# Design review: a minibinder against a Vibrio DUF4276 family protein

The target is a DUF4276 family protein from Vibrio, possibly a single domain of it.

Target sequence: MIYILVEGSDDKRFVESVLKPILSKHYSNIKVWEYAKKKDLMIENFLKSITSMGADCLFLADADNNCAEKVKASYLSKFKYLKSDRLYVVLREIEAWYLSGIDENNTHIKLTKKIPDDTSNITKEMFASYFMRLTCTEAKIESLTDFNFALAAKRNSSFNNLISQY

Starting binder: QLELEKSASGRKYQRYYDKALSSDDPEEIKKYLKKALAVLIESRDDPDFEMELRIELAMKVYEKLEQADAAQAQ

This is the structural model for those sequences.
Amino acid sequence: MIYILVEGSDDKRFVESVLKPILSKHYSNIKVWEYAKKKDLMIENFLKSITSMGADCLFLADADNNCAEKVKASYLSKFKYLKSDRLYVVLREIEAWYLSGIDENNTHIKLTKKIPDDTSNITKEMFASYFMRLTCTEAKIESLTDFNFALAAKRNSSFNNLISQY
Amino acid sequence: QLELEKSASGRKYQRYYDKALSSDDPEEIKKYLKKALAVLIESRDDPDFEMELRIELAMKVYEKLEQADAAQAQ
């Protein structure tokens, strides 16, 4: 059993659509746990509980305006039961991973501009600017249709770092 | 609850947890919470006491242990 700890519902959608199929080769039971609305003490108690009961963990944290090393150090300092090899930093937000898997040569999505070769600086606000006549939620859902793993791994080193472990 | 009543390990957990809740002595509360936690850890081979439920219960036990520790420190 593995618990995947994610910030919110957009991260959960990505995990369920893209990561769960990969992780299902390694785990018979995969659960997603959202932490954005949880106090730090509740998050630590959850990490302690899954460790004590022998479940595996995967923790996703957005880099936002910080470098990955600083974010990783901050989370490891805050959560005693979080292991370094189970913490993965998303560069910069989950929306960058959504964008990274869109194959411009094989999509029905109308894009306003070319997707960068490196998406590591794409913010949630920048993500929306790539789509014509779609809401942010519609754009995220459409981005997952026929998601291209190889292309995403080339475009985003944080995504590549995670999937290379599985 | 009914899920806990279906297994010997679940009933043993519930007895210790209830003893902790009925006490007003922080040392006794912590003693029975630690016993309840030990049941959860030792029940890994009980097919009627699933890991997801044991994780949920462990969270409650750790929360109560922290409350007991905070009360004792004041």
């Amino acid at each position: 059993m593995i618990y995947i700890l994610v910030e919110g519902s957009d991260d959960k959608r990505f995990v369920e659509s893209v990561l769960k199929p990969i992780l299902s080769k390694h785990y018979s039971n995969i659960k997603v746990w959202e932490y954005a609305k949880k106090k730090d003490l509740m998050i630590e108690n959850f990490l302690k509980s899954i460790t004590s009961m022998g479940a595996d963990c995967l923790f996703l944290a957005d880099a936002d305006n910080n470098c990955a090393e600083k974010v990783k150090a901050s989370y490891l300092s805050k959560f005693k039961y979080l292991k370094s090899d189970r913490l993965y930093v998303v560069l910069r937000e989950i929306e960058a991973w959504y964008l990274s898997g869109i194959d411009e040569n094989n999509t029905h999505i109308k894009l306003t501009k070319k997707i960068p070769d490196d998406t590591s600086n794409i913010t949630k606000e920048m993500f929306a600017s790539y789509f014509m006549r779609l809401t942010c939620t519609e754009a995220k859902i459409e981005s997952l249709t026929d998601f291209n793993f190889a292309l995403a791994a080339k475009r985003n080193s944080s995504f590549n770092n995670l999937i290379s472990q599985y | 609850q009914l899920e806990l009543e279906k297994s010997a390990s679940g009933r043993k957990y519930q007895r210790y947890y209830d003893k902790a809740l009925s006490s007003d002595d922080p040392e006794e509360i912590k003693k029975y919470l630690k016993k309840a936690l030990a049941v959860l850890i030792e029940s890994r081979d009980d097919p009627d006491f699933e890991m997801e439920l044991r994780i949920e219960l462990a969270m409650k036990v750790y929360e109560k242990l922290e409350q007991a520790d905070a009360a004792q420190a004041q």

Every structure and every change in binding described here is a prediction, not a measurement.

## Step 1: Positions 40 and 54

The binder takes phenylalanine in place of Leu40 and glutamate in place of Arg54, and is predicted to bind far worse than its parent, the starting design. Both original side chains rest against target Met53, from helices 3 and 4 respectively. The variant cannot be placed reliably on the target, so crowding by the ring and harm from the reversed charge are only possibilities. Neither edit is kept.

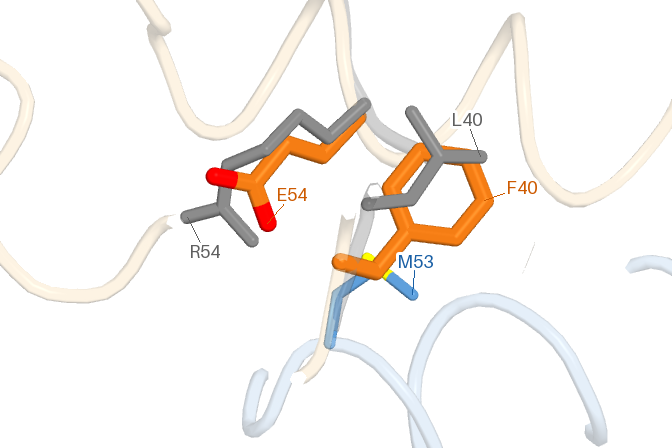
Binder Phe40 and Glu54 are laid onto the parent's pose near target Met53, with old side chains gray, new ones orange and target residues blue. Here and below, any dashes link polar atoms that lie close in one sampled model; the text follows the consensus of the predictions, so the two can differ.

## Step 2: Positions 54 and 58

With lysine in place of Arg54 and glutamate in place of Ala58, predicted binding is far worse. In the parent, Arg54 meets target Met53 and Ala58 lies against target Ser49. The variant has no dependable bound structure. Lysine preserves the charge, so the likelier problem is a carboxylate in space that suits a methyl group. The parent stays.

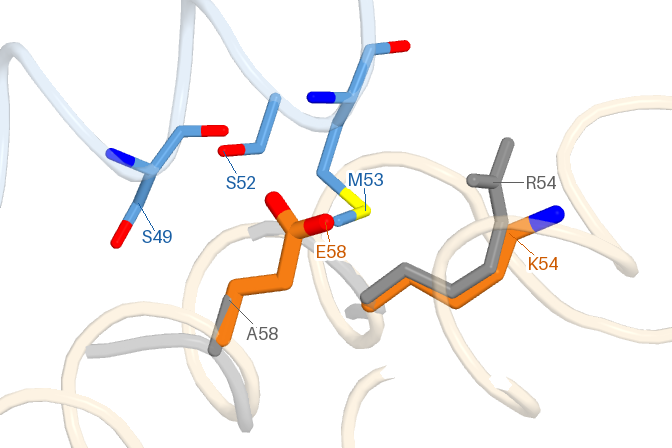
Binder Lys54 and Glu58 are overlaid on the parent's pose beside target Ser49, Ser52 and Met53.

## Step 3: Positions 59 and 66

Alanine in place of Met59 and serine in place of Glu66 give a design predicted to bind better. Ala59 gives up target Met42 but keeps the contact with Phe46 and the backbone hydrogen bond to Ser49. Ser66 only grazes target Leu41 and Asn45, both of which the glutamate engages.

Elsewhere, binder Ile41 reaches target Met53, binder Glu52 meets target Met1, and binder Ile55 gains a backbone hydrogen bond to target Ser49. Smaller side chains may let helix 4 settle more snugly, though neither edit can take sole credit. This design becomes the parent.

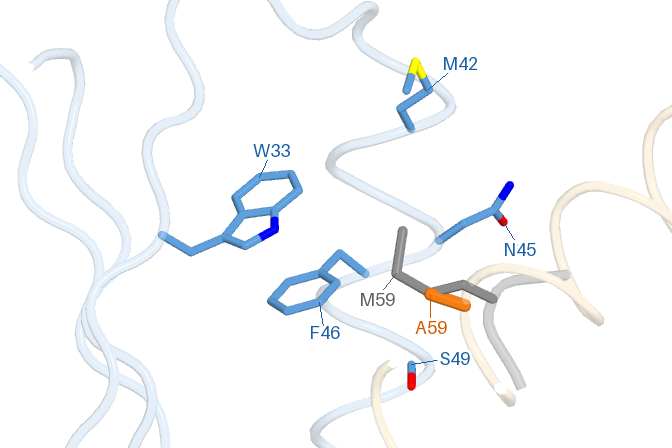
Alanine in place of Met59 is shown with target Met42, Phe46 and Ser49.

## Step 4: Positions 51 and 52

Glutamine in place of both Met51 and Glu52 leaves predicted binding about the same. Gln51 still contacts target Met1 and Ala55 and adds hydrogen bonds to the backbone of Met53 and Gly54. Gln52 stays against target Met1 and Lys31 but, being neutral, loses the salt bridge to the lysine. Gains and losses may cancel, and the edits are dropped.

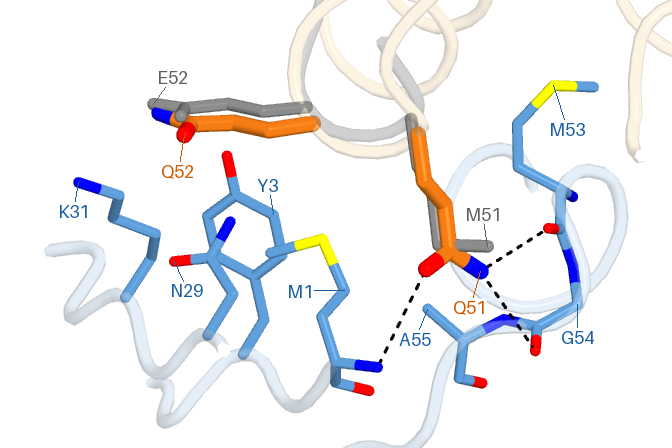
Binder Gln51 and Gln52 appear with target Met1, Lys31, Met53, Gly54 and Ala55.

## Step 5: Positions 40 and 41

A variant with valine in place of Leu40 and arginine in place of Ile41 is expected to bind much worse. Val40 still reaches target Met53, but Arg41 only brushes it, and binder Ala58 loses target Ser49. Trimming one hydrophobic side chain and charging its neighbour may disturb how helix 3 supports helix 4. The parent is retained.

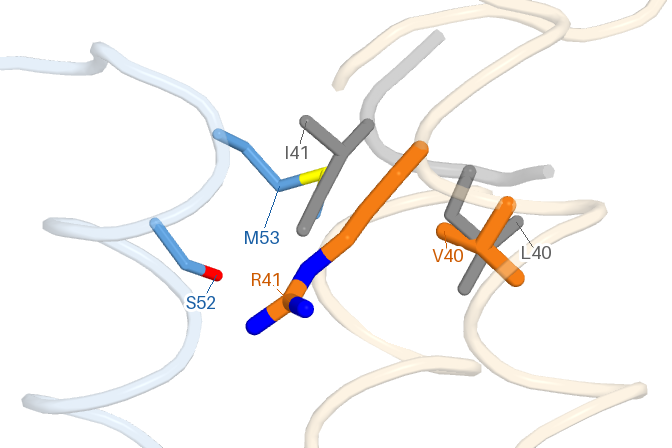
Binder Val40 and Arg41 are drawn beside target Ser52 and Met53.

## Step 6: Positions 29 and 55

Lysine goes in place of Ile29 and valine in place of Ile55, with little change in modelled binding. Position 29 has no lasting target contact in either form. The shorter Val55 loses target Ile50 but holds Tyr3, Phe46, Met53 and the backbone hydrogen bond to Ser49, apparently enough for this hydrophobic patch. Neither edit is adopted here.

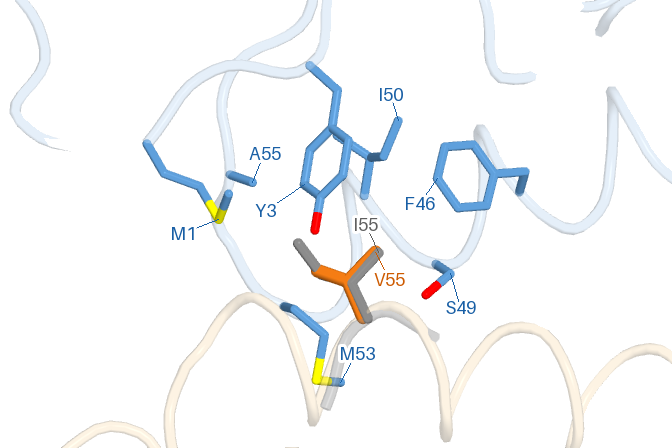
Valine in place of Ile55 is shown among target Tyr3, Phe46, Ile50 and Met53.

## Step 7: Positions 37 and 63

Serine in place of Leu37 and arginine in place of Glu63 make predicted binding far worse. Position 37 loses a faint contact with target Met53. Glu63 skims target Met42 and Asn45, and Arg63 skims only Asn45. Such small changes do not explain the drop, though serine might weaken the binder's own hydrophobic packing. Both edits are discarded.

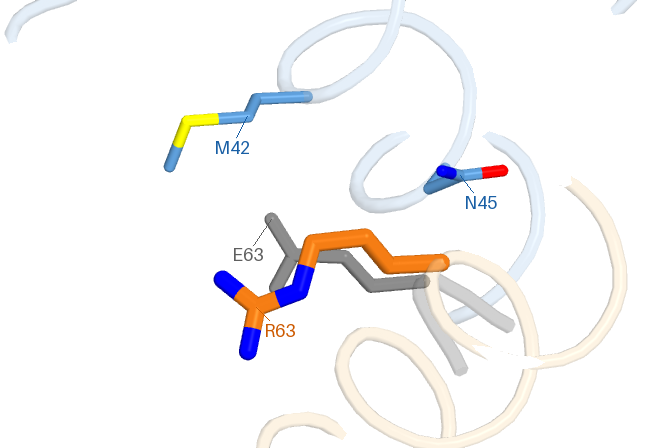
Arginine in place of Glu63 appears near target Met42 and Asn45.

## Step 8: Positions 14 and 66

With leucine in place of Gln14 and aspartate in place of Ser66, the design is predicted to bind about as well as the parent. Position 14, in helix 2, makes no steady target contact. Asp66 turns glancing contacts into packing against target Leu41 and a hydrogen bond to Asn45, without evident benefit. The parent stands.

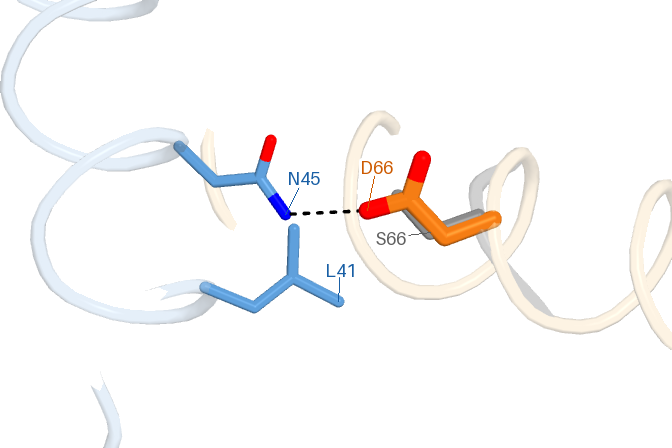
Aspartate in place of Ser66 is drawn with target Leu41 and Asn45.

## Step 9: Positions 37 and 55

Valine in place of Leu37 and leucine in place of Ile55 yield far worse computed binding. Val37 loses the light touch on target Met53, and Leu55 trades target Phe46 for Ser49. Binder Arg54 and Ala58 also come away from target Met53 and Ser49, respectively. Leucine branches farther from the backbone than isoleucine and may shift the helix, but Val37 could contribute too. Neither is kept.

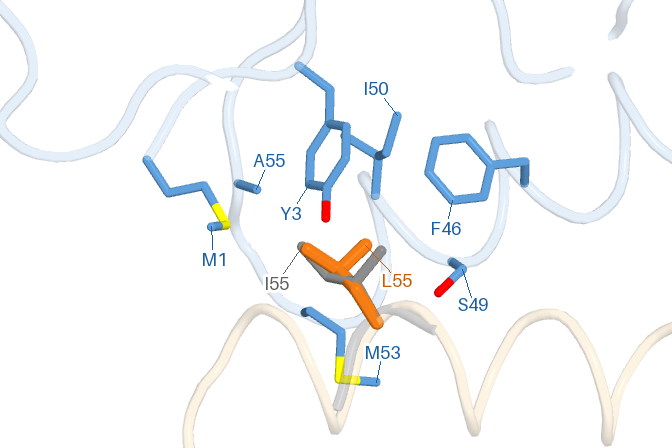
Leucine in place of Ile55 is shown with target Tyr3, Phe46, Ser49 and Met53.

## Step 10: Positions 55 and 63

Given proline in place of both Ile55 and Glu63, the binder is predicted to bind far worse. The parent's Ile55 sits in the target's hydrophobic patch, while Glu63 is peripheral. No reliable complex emerges for the variant. Proline lacks the amide hydrogen that helical bonding needs, so helix 4 is probably distorted. The edits are dropped.

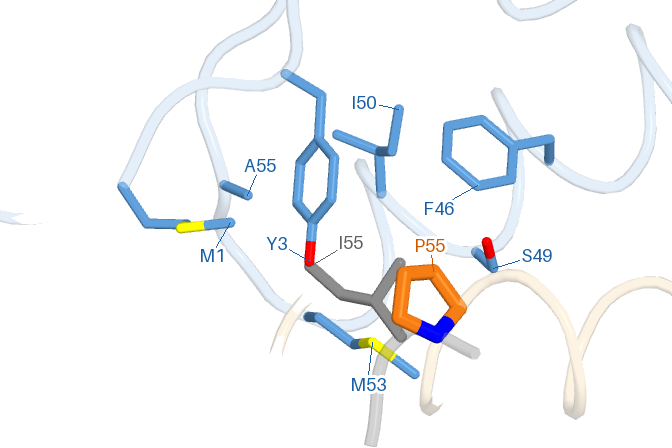
Proline in place of Ile55 appears with target Tyr3, Phe46, Ile50 and Met53.

## Step 11: Positions 40 and 63

The edits are glutamate in place of Leu40 and alanine in place of Glu63, and expected binding is much worse. In the parent, Leu40 leans on target Met53 and Glu63 hardly reaches target Met42 and Asn45. The variant's placement is uncertain. A charge beside the nonpolar methionine is a plausible cause, although the edits are not separated. The parent remains.

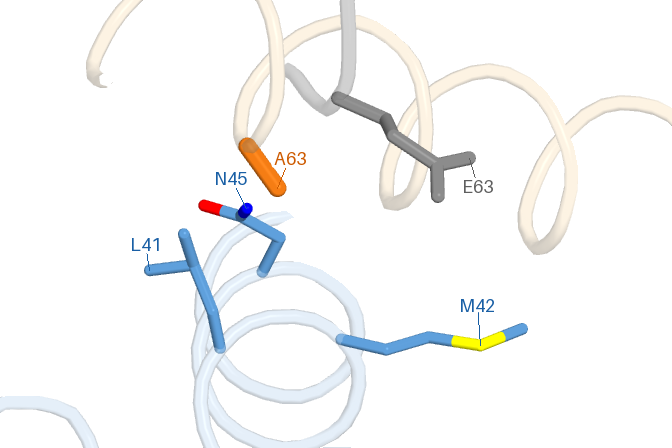
Alanine in place of Glu63 is drawn near target Leu41, Met42 and Asn45.

## Step 12: Positions 55 and 66

Serine in place of Ile55, together with tyrosine in place of Ser66, leads to far worse predicted binding. There is no trustworthy bound model to inspect. Serine is probably too small and polar to cover target Tyr3, Phe46, Ile50 and Met53 as isoleucine does, and tyrosine may crowd target Leu41 and Asn45. Both are set aside.

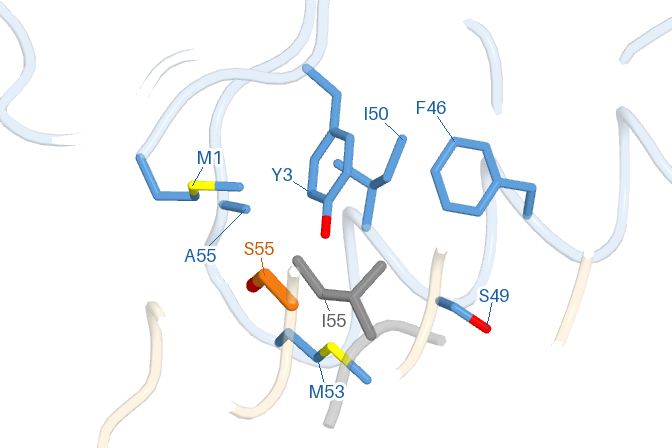
Serine in place of Ile55 is shown among target Tyr3, Phe46, Ile50 and Met53.

## Step 13: Positions 37 and 63

With isoleucine in place of both Leu37 and Glu63, modelled binding is essentially unchanged. Ile63 fits more closely against target Met42 and Asn45. Ile37 loses the faint contact with target Met53, just as serine and valine do, so that loss alone is unlikely to explain steps 7 and 9. The parent is kept.

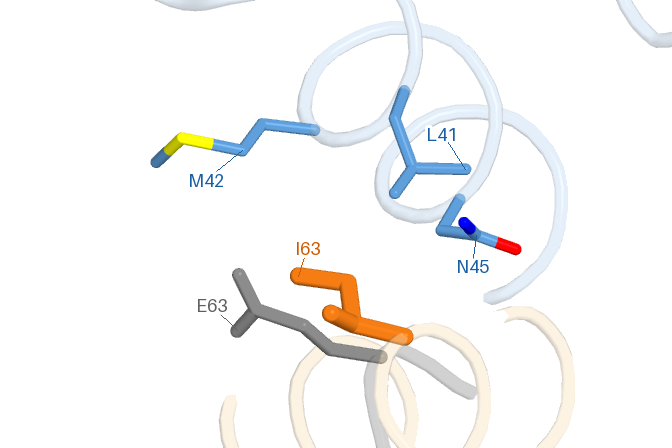
Isoleucine in place of Glu63 appears beside target Leu41, Met42 and Asn45.

## Step 14: Positions 55 and 63

Carrying valine in place of Ile55 and aspartate in place of Glu63, the design is predicted to bind better. Val55 keeps all of isoleucine's contacts, this time including target Ile50. Asp63 hydrogen-bonds to target Asn45, which glutamate only grazes, and binder Ser66 now does so too. Binder Met51 gains target Gly54, while binder Ile41 leaves target Met53.

Valine brings no clear gain in step 6, which points toward Asp63 or the combination, though neither edit is tested alone. Both pass into the new parent.

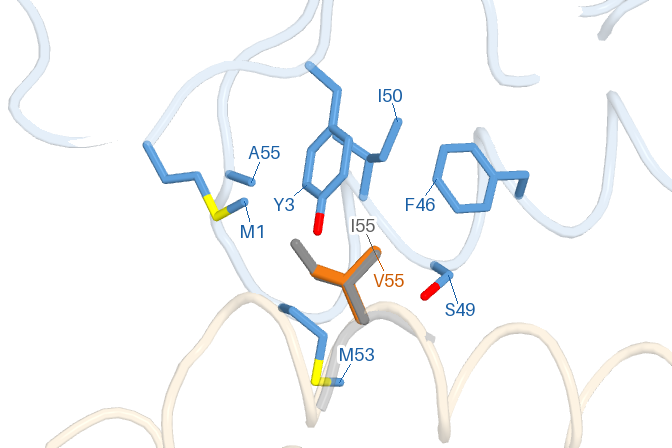
Valine in place of Ile55 is drawn with target Tyr3, Phe46, Ser49, Ile50 and Met53.

## Step 15: Positions 1 and 14

Asparagine in place of Gln1 and leucine in place of Gln14 make no appreciable difference to predicted binding. This fits their location, since neither binder position holds a contact with the target before or after. The edits are not carried forward.

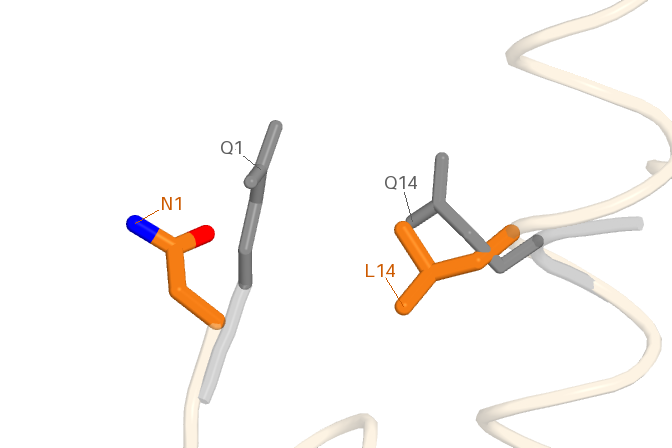
Binder Asn1 and Leu14 are shown, with no target residue close enough to draw.

## Step 16: Positions 51 and 63

Arginine in place of Met51 and tryptophan in place of Asp63 produce a design expected to bind far worse. Arg51 keeps methionine's contacts, adding target Met53 and a hydrogen bond to the Gly54 backbone. Trp63 lies against target Leu41 and Met42, but binder positions 63 and 66 both lose their hydrogen bonds to target Asn45. That loss, the ring's bulk or the new charge may outweigh the added packing. The parent stays.

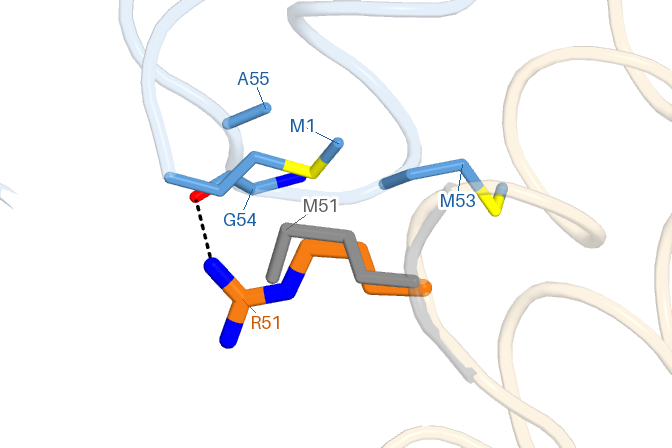
Arginine in place of Met51 appears with target Met1, Met53, Gly54 and Ala55.

## The best design

The design from step 14 is the best overall and is predicted to bind better than the start. It carries Val55, Ala59, Asp63 and Ser66, and its interface is modelled with confidence.

Final binder: QLELEKSASGRKYQRYYDKALSSDDPEEIKKYLKKALAVLIESRDDPDFEMELRVELAAKVYDKLSQADAAQAQ

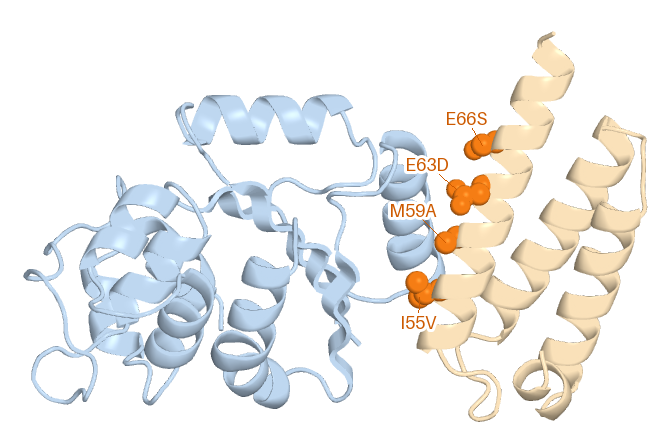
The final complex shows the target in pale blue and the binder in pale orange, with side chains that differ from the start as orange spheres.

## What this target wants

The predictions favor a binder helix with compact side chains facing the target helix that spans Leu41 to Met53. At its centre, binder position 55 suits valine or isoleucine, both branched next to the backbone, against target Tyr3, Phe46, Ile50 and Met53. Alanines at 58 and 59 fit beside target Ser49. Short polar residues at 63 and 66 hydrogen-bond to target Asn45, although isoleucine at 63 is tolerated.

Binder Leu40 and Arg54 flank target Met53, binder Met51 covers target Met1, Gly54 and Ala55, and binder Glu52 pairs with target Lys31. Glutamines at 51 and 52 together serve about equally well. Binder Tyr62 lies along the target helix and hydrogen-bonds to its Ser52, but is never varied.

The predictions disfavor designs with leucine, serine or proline at 55, glutamate at 58, serine or valine at 37, arginine or tryptophan at 63, or replacements for Leu40 or Arg54. Each warning comes from paired edits, so individual blame is uncertain. Extra contacts alone do not ensure better predicted binding, and both gains come with smaller side chains.